# Reading a Binder Against a HicB-like Antitoxin, Edit by Edit

The target is a HicB-like antitoxin domain from Candidatus Taylorbacteria; antitoxins of this family neutralise a partner toxin. The binder is a small protein of 94 residues. All structures and outcomes here are computed, not measured, and any of them may be mistaken.

Target sequence: MGKYTYVAKIEEAEEGGYIAYFPSLPGCHTQGETLEEVLAMAKEVLELYLSVLKDDGETIPKEKKSLIRMGRKMNIPLSVSVA

Starting binder: HKNDKIIIKIAKLFLEAAPKVANKGDFKEVVEELVEKVLKQFGLDKELTEKVKEILLETVFKNRRIRPLPENGKENVIFIKVIIKRALKRVLKQ

This is the structural model for those sequences.
Amino acid sequence: MGKYTYVAKIEEAEEGGYIAYFPSLPGCHTQGETLEEVLAMAKEVLELYLSVLKDDGETIPKEKKSLIRMGRKMNIPLSVSVA
Amino acid sequence: HKNDKIIIKIAKLFLEAAPKVANKGDFKEVVEELVEKVLKQFGLDKELTEKVKEILLETVFKNRRIRPLPENGKENVIFIKVIIKRALKRVLKQ
Repeated sequence: MGKYTYVAKIEEAEEGGYIAYFPSLPGCHTQGETLEEVLAMAKEVLELYLSVLKDDGETIPKEKKSLIRMGRKMNIPLSVSVA
Repeated sequence: HKNDKIIIKIAKLFLEAAPKVANKGDFKEVVEELVEKVLKQFGLDKELTEKVKEILLETVFKNRRIRPLPENGKENVIFIKVIIKRALKRVLKQ
């Protein structure tokens, strides 16, 4: 079981609500109507994305330390465990 | 794990069918046709098929409305597998 931490960028969507994406994980994104919802959805999609990479035998991209230090925007580190 | 094998097969069939229906104007109708076609090929019972279809369409539709799918073929495969895993996880927990 490995623990992985990636920065989620949270942005307000044009039509309302929030989107979350992970700059270091191409195509890993989700949305929610509230901040609380999008954070929960982002954690779930991160777990699923990493499980897909692991199942496919793909290299899991390393997160950049500079992204983790960017704290003035909605850059939220999210940690998950993948079996 | 049986659920993982189903997810991979559904994702592959999605990708094989997507170019055939990508030219249609209504994305929601395209996704509905693709989901129904793919799930029929797996021989799932009608009740499970309708639940999976409903959750997949909800998941794809929400993601599509707010953020466009990546144009990269590999990212599309990964994203579709993630959406399918999310839908199946929700169905099986019910």

What chemical problem does this site pose? Its main surface is a target helix that mixes greasy residues (Leu48, Val52, Leu53) with acidic ones (Glu44, Asp55, Asp56), and Tyr49 sits among them. Beside it lie a strand, His29 to Gln31, and a loop, Pro26 and Gly27. A binder must cover the grease and also answer the negative charge. The starting binder does this mostly with its helix 4, residues 74 to 89, helped by helix 3 and the loop after it. Each trial below edits the best design so far, called the reference.

## Trial 1: Lys62Met + Glu75Lys + Lys85Leu

Q: Would Lys62Met + Glu75Lys + Lys85Leu help or hurt the interaction with the target?

A: Hurt, by prediction, so the starting binder remains the reference. There, Lys62 in helix 3 makes a backbone hydrogen bond to target Gln31, Glu75 in helix 4 rests on Pro26, and Lys85 hydrogen-bonds to Ser51 and forms a salt bridge with Asp55. The variant's complex is not modelled confidently enough to read new contacts. Leucine carries no charge for Asp55, which may contribute, but the edits cannot be separated.

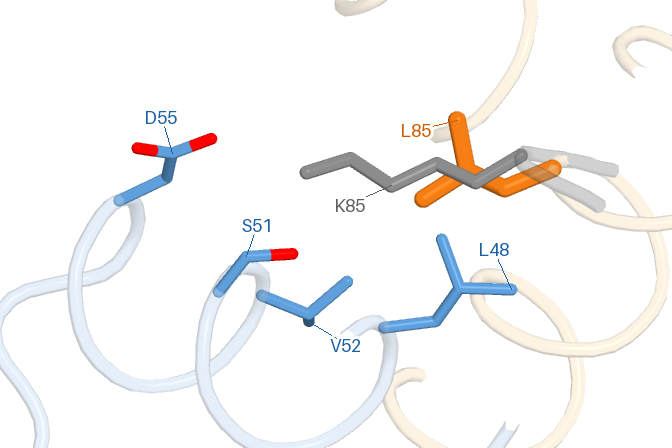
Close-up of Lys85Leu, with the old side chain gray, the new one orange and target residues Leu48, Ser51, Val52 and Asp55 blue. In every panel, a dashed line is a polar contact in that particular model; the text goes by what most predictions agree on, which may be fewer bonds.

## Trial 2: Lys85Phe

Q: Is complex formation with the target favoured or disfavoured by Lys85Phe?

A: Disfavoured, the model predicts, and the reference is unchanged. This edit stands alone, so the result belongs to position 85. Lysine there lies against Val52, hydrogen-bonds to Ser51 and pairs with Asp55. No trustworthy pose emerges for phenylalanine. A likely reason is that an uncharged ring cannot replace the salt bridge to Asp55.

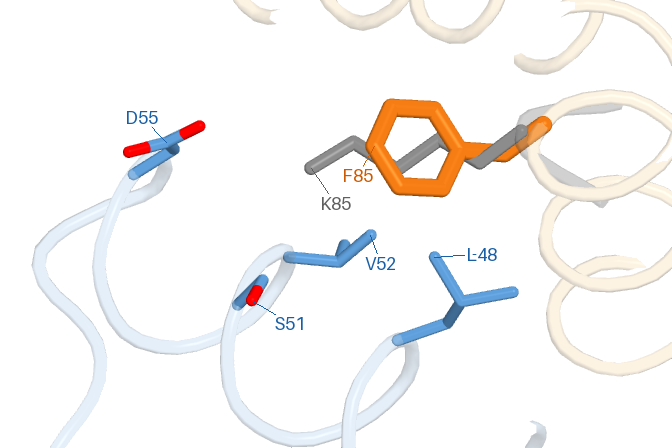
Close-up of Lys85Phe, with target residues Leu48, Ser51, Val52 and Asp55.

## Trial 3: Ala11Gly + Ile55Glu + Val82Thr

Q: Does the Ala11Gly + Ile55Glu + Val82Thr variant hold on to the target more tightly?

A: Seemingly yes, in the predictions, and it becomes the new reference. Ala11 in helix 1 and Ile55 in helix 3 touch nothing on the target, before or after. Residue 82, in helix 4, stays against Leu48 and Tyr49 as threonine. Elsewhere, Phe79 now reaches Gly27, while Lys62 loses its backbone hydrogen bond to Gln31 and Arg86 loses one to the backbone of Met41. These mixed changes do not explain the gain, and no single edit can claim it.

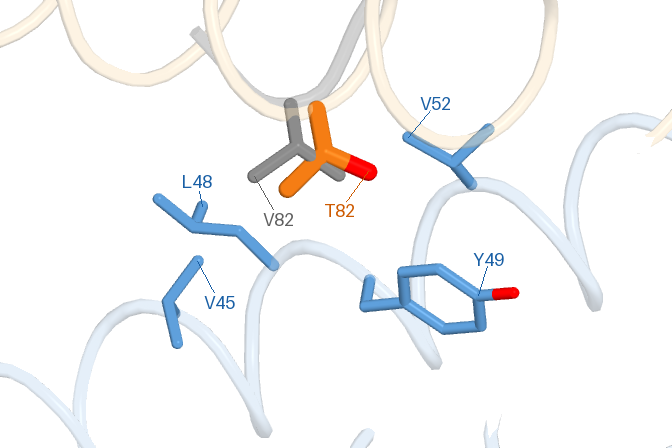
Close-up of Val82Thr, with target residues Val45, Leu48, Tyr49 and Val52.

## Trial 4: Lys85Glu

Q: Will Lys85Glu let the binder engage the target more strongly?

A: No, far less strongly, according to the prediction; the reference from trial 3 stands. In it, Lys85 lies against Leu48, hydrogen-bonds to Ser51 and forms a salt bridge with Asp55. The glutamate variant gives no dependable pose. The probable cause is charge: a negative side chain now faces a negative Asp55, so attraction becomes repulsion.

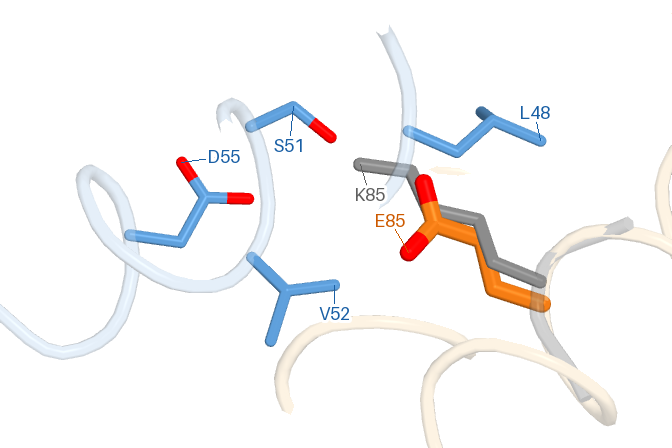
Close-up of Lys85Glu, with the variant laid onto the earlier design's pose and target residues Leu48, Ser51, Val52 and Asp55.

## Trial 5: Asp4Ala + Ile78Met

Q: Would Asp4Ala + Ile78Met help or hurt the interaction with the target?

A: Help, and by a large predicted margin; this variant becomes the reference. Asp4, in helix 1, has no steady target contact, and neither does its alanine replacement. Residue 78, in helix 4, covers Tyr49, Val52 and Leu53 both as isoleucine and as methionine. Glu75 gains Gly27 and Thr82 gains Val45, while Lys74 gives up its salt bridge with Glu58. Methionine is greasy, as this patch seems to want, but so is isoleucine, so the size of the gain stays unexplained and the credit stays shared.

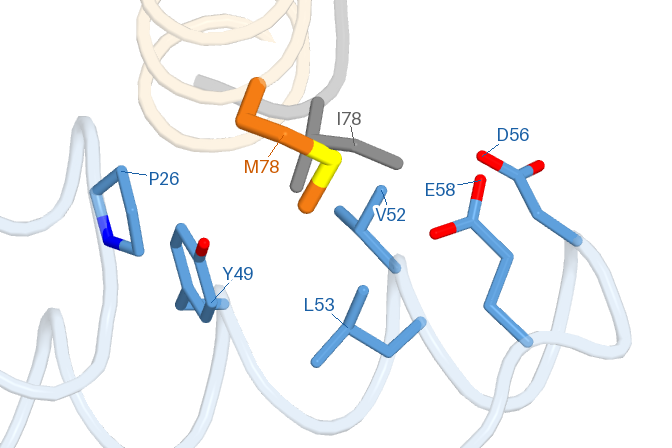
Close-up of Ile78Met, with target residues Pro26, Tyr49, Val52, Leu53, Asp56 and Glu58.

## Trial 6: Ile66Val + Glu75Lys + Lys85Leu

Q: Is complex formation with the target favoured or disfavoured by Ile66Val + Glu75Lys + Lys85Leu?

A: Strongly disfavoured, by prediction, so the reference is kept. Ile66, in the loop before helix 4, has no steady contact in it. Glu75 covers Pro26 and Gly27, and Lys85 touches Leu48 and Val52 while holding Ser51 and Asp55. The variant's pose is too uncertain to show what replaces them. Losing the positive charge opposite Asp55 probably matters, though the other edits may share the blame.

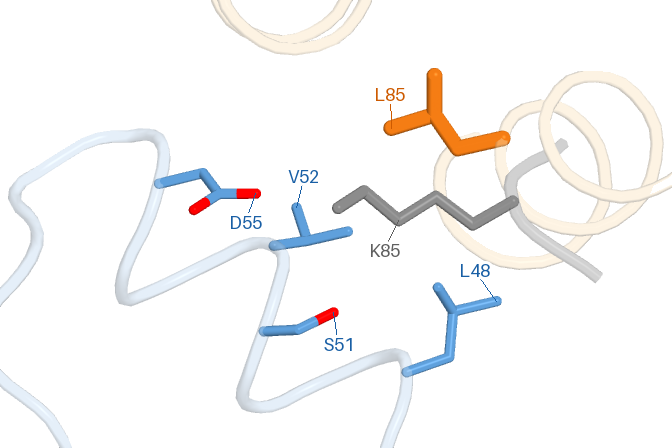
Close-up of Lys85Leu, with target residues Leu48, Ser51, Val52 and Asp55.

## Trial 7: Ile66Leu + Glu75Thr

Q: Does the Ile66Leu + Glu75Thr variant hold on to the target more tightly?

A: Seemingly not; its predicted grip loosens greatly, and the reference does not change. Yet Leu66 gains contact with Thr30 and Gln31, and Leu69 gains His29. What disappears is at position 75: threonine still meets Pro26 but no longer Gly27. Threonine is shorter than glutamate, which may leave the loop less covered. The pairing prevents a firm verdict on either edit, and it shows that added contacts need not mean a better prediction.

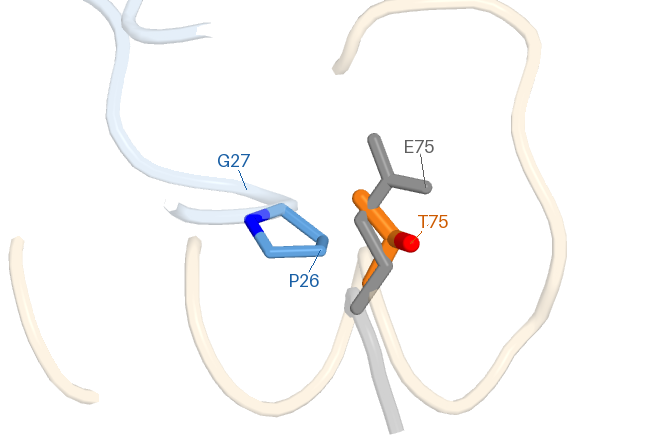
Close-up of Glu75Thr, with target residues Pro26 and Gly27.

## Trial 8: Arg86Leu

Q: Will Arg86Leu let the binder engage the target more strongly?

A: Yes, more strongly, the model predicts, and the edit is carried into a new reference. Residue 86 is in helix 4, and both arginine and leucine lie against Glu44 and Leu48. By this stage Arg86 shows no salt bridge with Glu44, so leucine gives up little, and its greasy side chain plausibly suits Leu48. Asn63 also gains a hydrogen bond to Thr30, and Lys85 now touches Ser51 more closely.

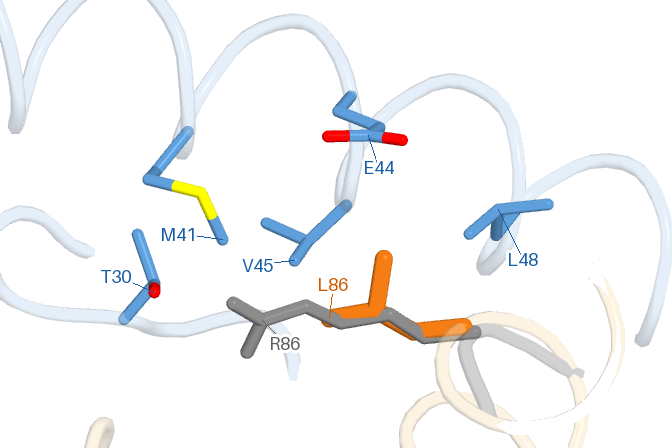
Close-up of Arg86Leu, with target residues Thr30, Met41, Glu44, Val45 and Leu48.

## Trial 9: Lys89Phe + Arg90Gln

Q: Would Lys89Phe + Arg90Gln help or hurt the interaction with the target?

A: Hurt, and badly, in the prediction; the reference holds. Both residues sit near the end of helix 4 and form salt bridges with Glu44, and Arg90 also rests on Met41. The variant yields no reliable pose. Since phenylalanine and glutamine are both uncharged, the likely loss is the positive charge facing Glu44, but the pair does not show which residue matters more.

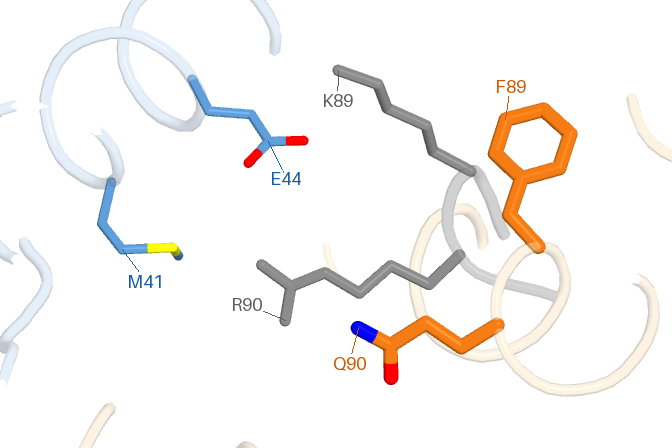
Close-up of Lys89Phe and Arg90Gln, with the variant laid onto the earlier design's pose and target residues Met41 and Glu44.

## Trial 10: Lys5Arg + Asn76Ser

Q: Is complex formation with the target favoured or disfavoured by Lys5Arg + Asn76Ser?

A: Disfavoured, by prediction, and the reference remains. Neither position, one in helix 1 and the other in helix 4, steadily touches the target before or after. The differences appear elsewhere: Asn63 loses its hydrogen bond to Thr30, and Lys85 no longer lies against Ser51 and Val52. Nothing in the contacts shows how the edits would cause this.

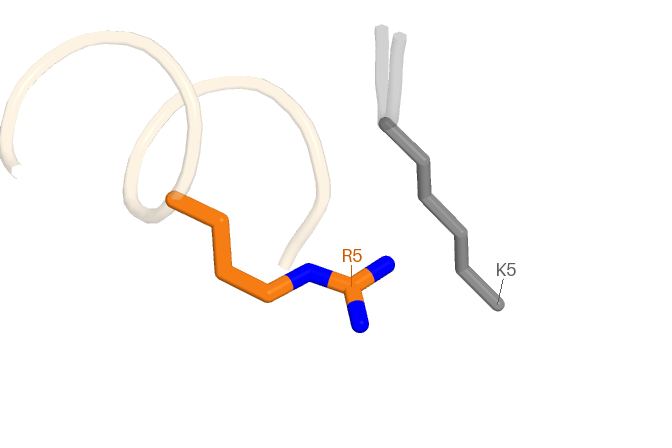
Close-up of Lys5Arg, with the old binder laid onto the new pose and no target residue close enough to be drawn.

## Trial 11: Ala17Arg + Ile80Leu

Q: Does the Ala17Arg + Ile80Leu variant hold on to the target more tightly?

A: Seemingly not; its predicted grip stays similar, so the reference is retained. Residue 17, in helix 1, and residue 80, in helix 4, lack steady target contacts in either form. Ala4 now touches Asp55 and Arg65 touches Gly17, while Asn63 loses its hydrogen bond to Thr30 and Lys85 its packing against Ser51. These gains and losses may offset each other.

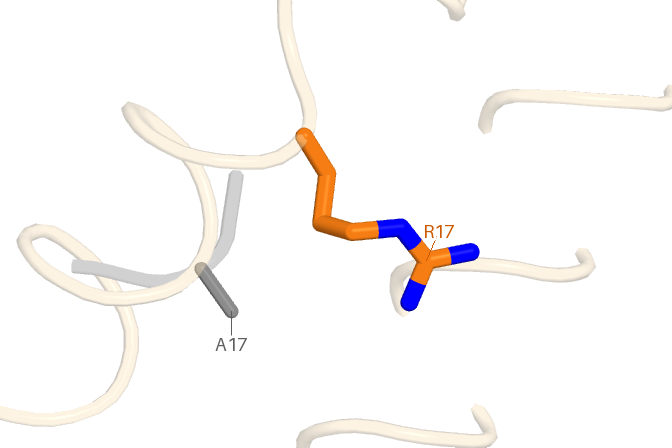
Close-up of Ala17Arg, with the old binder laid onto the new pose and no target residue close enough to be drawn.

## Trial 12: Lys51Glu + Arg65Lys

Q: Will Lys51Glu + Arg65Lys let the binder engage the target more strongly?

A: No, less strongly, by prediction; the reference is not replaced. Residue 51, in helix 3, makes no steady contact either way. Residue 65, in the following loop, goes from grazing Gln31 as arginine to a backbone hydrogen bond with it as lysine. Lys74 also gains a salt bridge with Glu58, while Lys85 loses its packing on Ser51. On balance these contacts do not account for the decline.

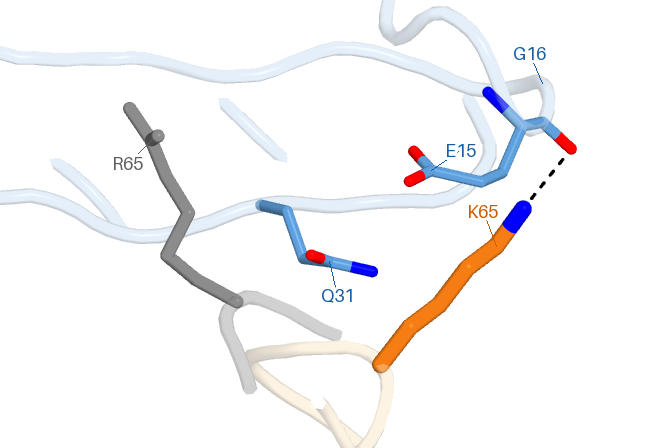
Close-up of Arg65Lys, with the old binder laid onto the new pose and target residues Glu15, Gly16 and Gln31.

## Trial 13: Lys85Phe + Arg90Lys

Q: Would Lys85Phe + Arg90Lys help or hurt the interaction with the target?

A: Hurt, with a large predicted drop, leaving the reference in place. Lys85 there covers Leu48, Ser51 and Val52 and pairs with Asp55; Arg90 rests on Met41 and pairs with Glu44. The new contacts cannot be read with confidence. Arg90Lys preserves the positive charge, whereas Lys85Phe removes one, and that edit alone already does worse in trial 2. Position 85 is therefore the likelier culprit, though not proven.

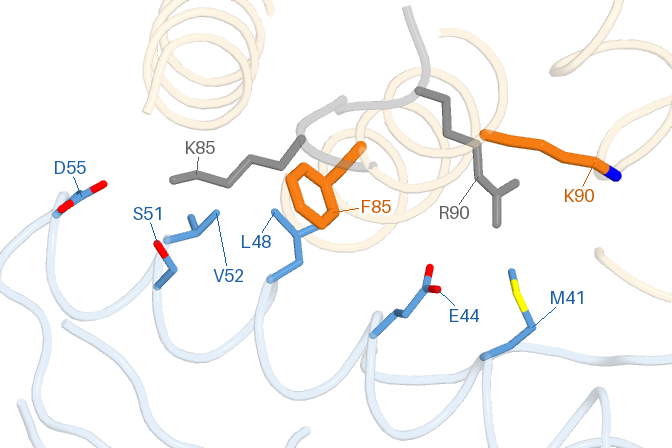
Close-up of Lys85Phe and Arg90Lys, with target residues Met41, Glu44, Leu48, Ser51, Val52 and Asp55.

## Trial 14: Thr59Asn

Q: Is complex formation with the target favoured or disfavoured by Thr59Asn?

A: Disfavoured, the model predicts, and the reference carries on. Residue 59, in helix 3, has no steady target contact as threonine or as asparagine. Still, Asn63 loses its hydrogen bond to Thr30, and Lys85 its packing on Ser51 and Val52. The effect must be indirect, and the contacts do not reveal its route.

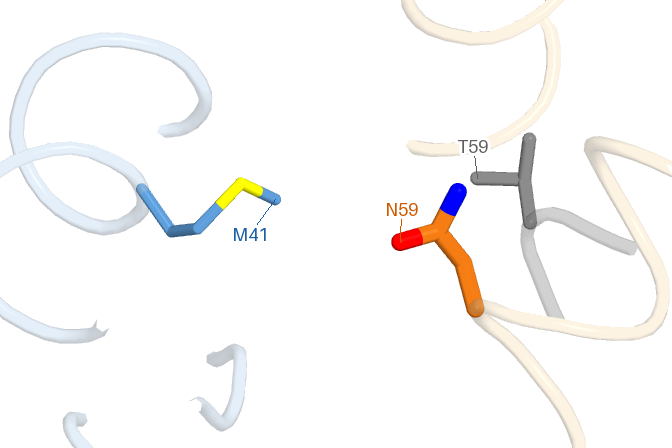
Close-up of Thr59Asn, with target residue Met41.

## Trial 15: Asn63Asp + Phe79Gln

Q: Does the Asn63Asp + Phe79Gln variant hold on to the target more tightly?

A: Seemingly not; its predicted grip loosens greatly, and the reference survives. Asn63, at the end of helix 3, hydrogen-bonds to Thr30 and, through its backbone, to Gln31; aspartate keeps no steady contact. Phe79, in helix 4, covers Gly27 and His29, and glutamine keeps only His29. Glutamine lacks the greasy ring, which may weaken this edge. Both edits lose contacts, so the blame cannot be divided.

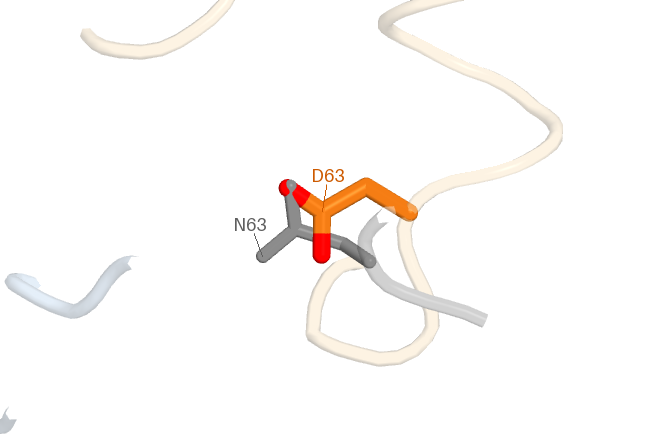
Close-up of Asn63Asp, with the old binder laid onto the new pose and no target residue close enough to be drawn.

## Trial 16: Met78Tyr

Q: Will Met78Tyr let the binder engage the target more strongly?

A: No, less strongly, according to the prediction, so the reference keeps methionine. Met78 covers Tyr49, Val52 and Leu53. Tyrosine keeps Tyr49 and Leu53 and gains a hydrogen bond to Glu58, but it loses Val52, and Lys85 loses its packing on Ser51. The bulkier, more polar side chain perhaps fits the greasy patch less well, and the new hydrogen bond does not make up for it.

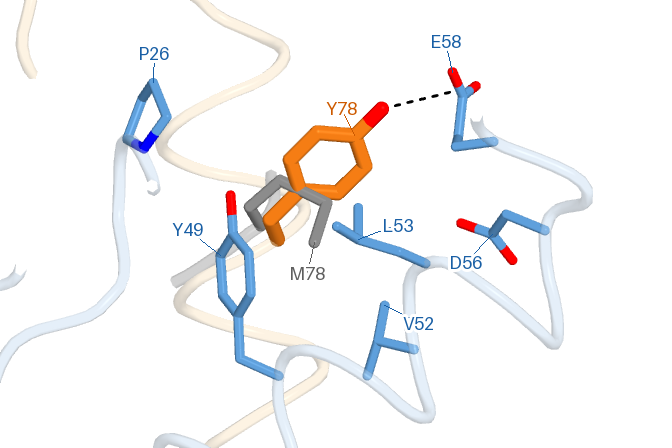
Close-up of Met78Tyr, with target residues Pro26, Tyr49, Val52, Leu53, Asp56 and Glu58.

## Trial 17: Lys62Val + Glu75Pro

Q: Would Lys62Val + Glu75Pro help or hurt the interaction with the target?

A: Hurt, and severely, by prediction; the reference is again unchanged. Lys62 only grazes Gln31, and valine loses even that. Glu75 covers Pro26 and Gly27, while proline touches neither. Proline also tends to disturb helices, a plausible problem in helix 4, though the edits are tested only together.

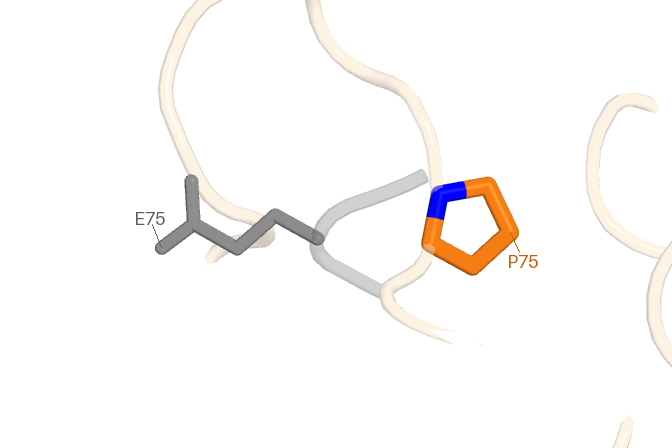
Close-up of Glu75Pro, with the old binder laid onto the new pose and no target residue close enough to be drawn.

## What this target wants from a binder

The best design overall is the reference set in trial 8. It carries Asp4Ala, Ala11Gly, Ile55Glu, Ile78Met, Val82Thr and Arg86Leu, and is predicted to bind far better than the starting binder.

Final binder: HKNAKIIIKIGKLFLEAAPKVANKGDFKEVVEELVEKVLKQFGLDKELTEKVKEELLETVFKNRRIRPLPENGKENVMFIKTIIKLALKRVLKQ

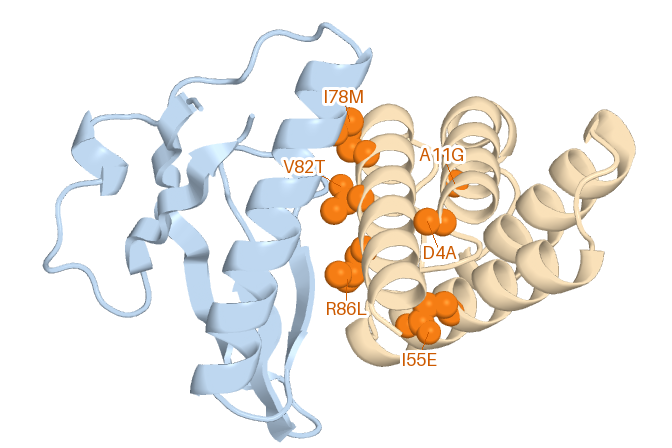
The whole final complex, with the target pale blue, the binder pale orange and the side chains that differ from the start shown as orange spheres.

The predictions favor a helix 4 that alternates grease with positive charge. The clearest demand is lysine at position 85, beside Ser51 and Asp55: phenylalanine and glutamate each do worse alone, and leucine fares badly in combinations. Positive charge at 89 and 90, facing Glu44, also looks valuable, though those positions are never tested singly. Lys81, near Val52 and Asp56, fits the same pattern but is never edited.

Between the charges, leucine at 86 is favored over arginine, and methionine at 78 over tyrosine. Methionine's advantage over isoleucine is less certain, because Asp4Ala comes with it. Threonine at 82 is tolerated against Val45, Leu48 and Tyr49, but its own benefit is not isolated.

At the edge, the predictions favor keeping Glu75 by Pro26 and Gly27, Phe79 by Gly27 and His29, and Asn63 by Thr30 and Gln31. Every replacement there does worse, always alongside another edit. What to avoid, then, is negative or uncharged side chains opposite Asp55, loss of positive charge near Glu44, and proline within helix 4. Edits away from the interface deserve caution too: Thr59Asn touches nothing, yet is predicted to weaken binding.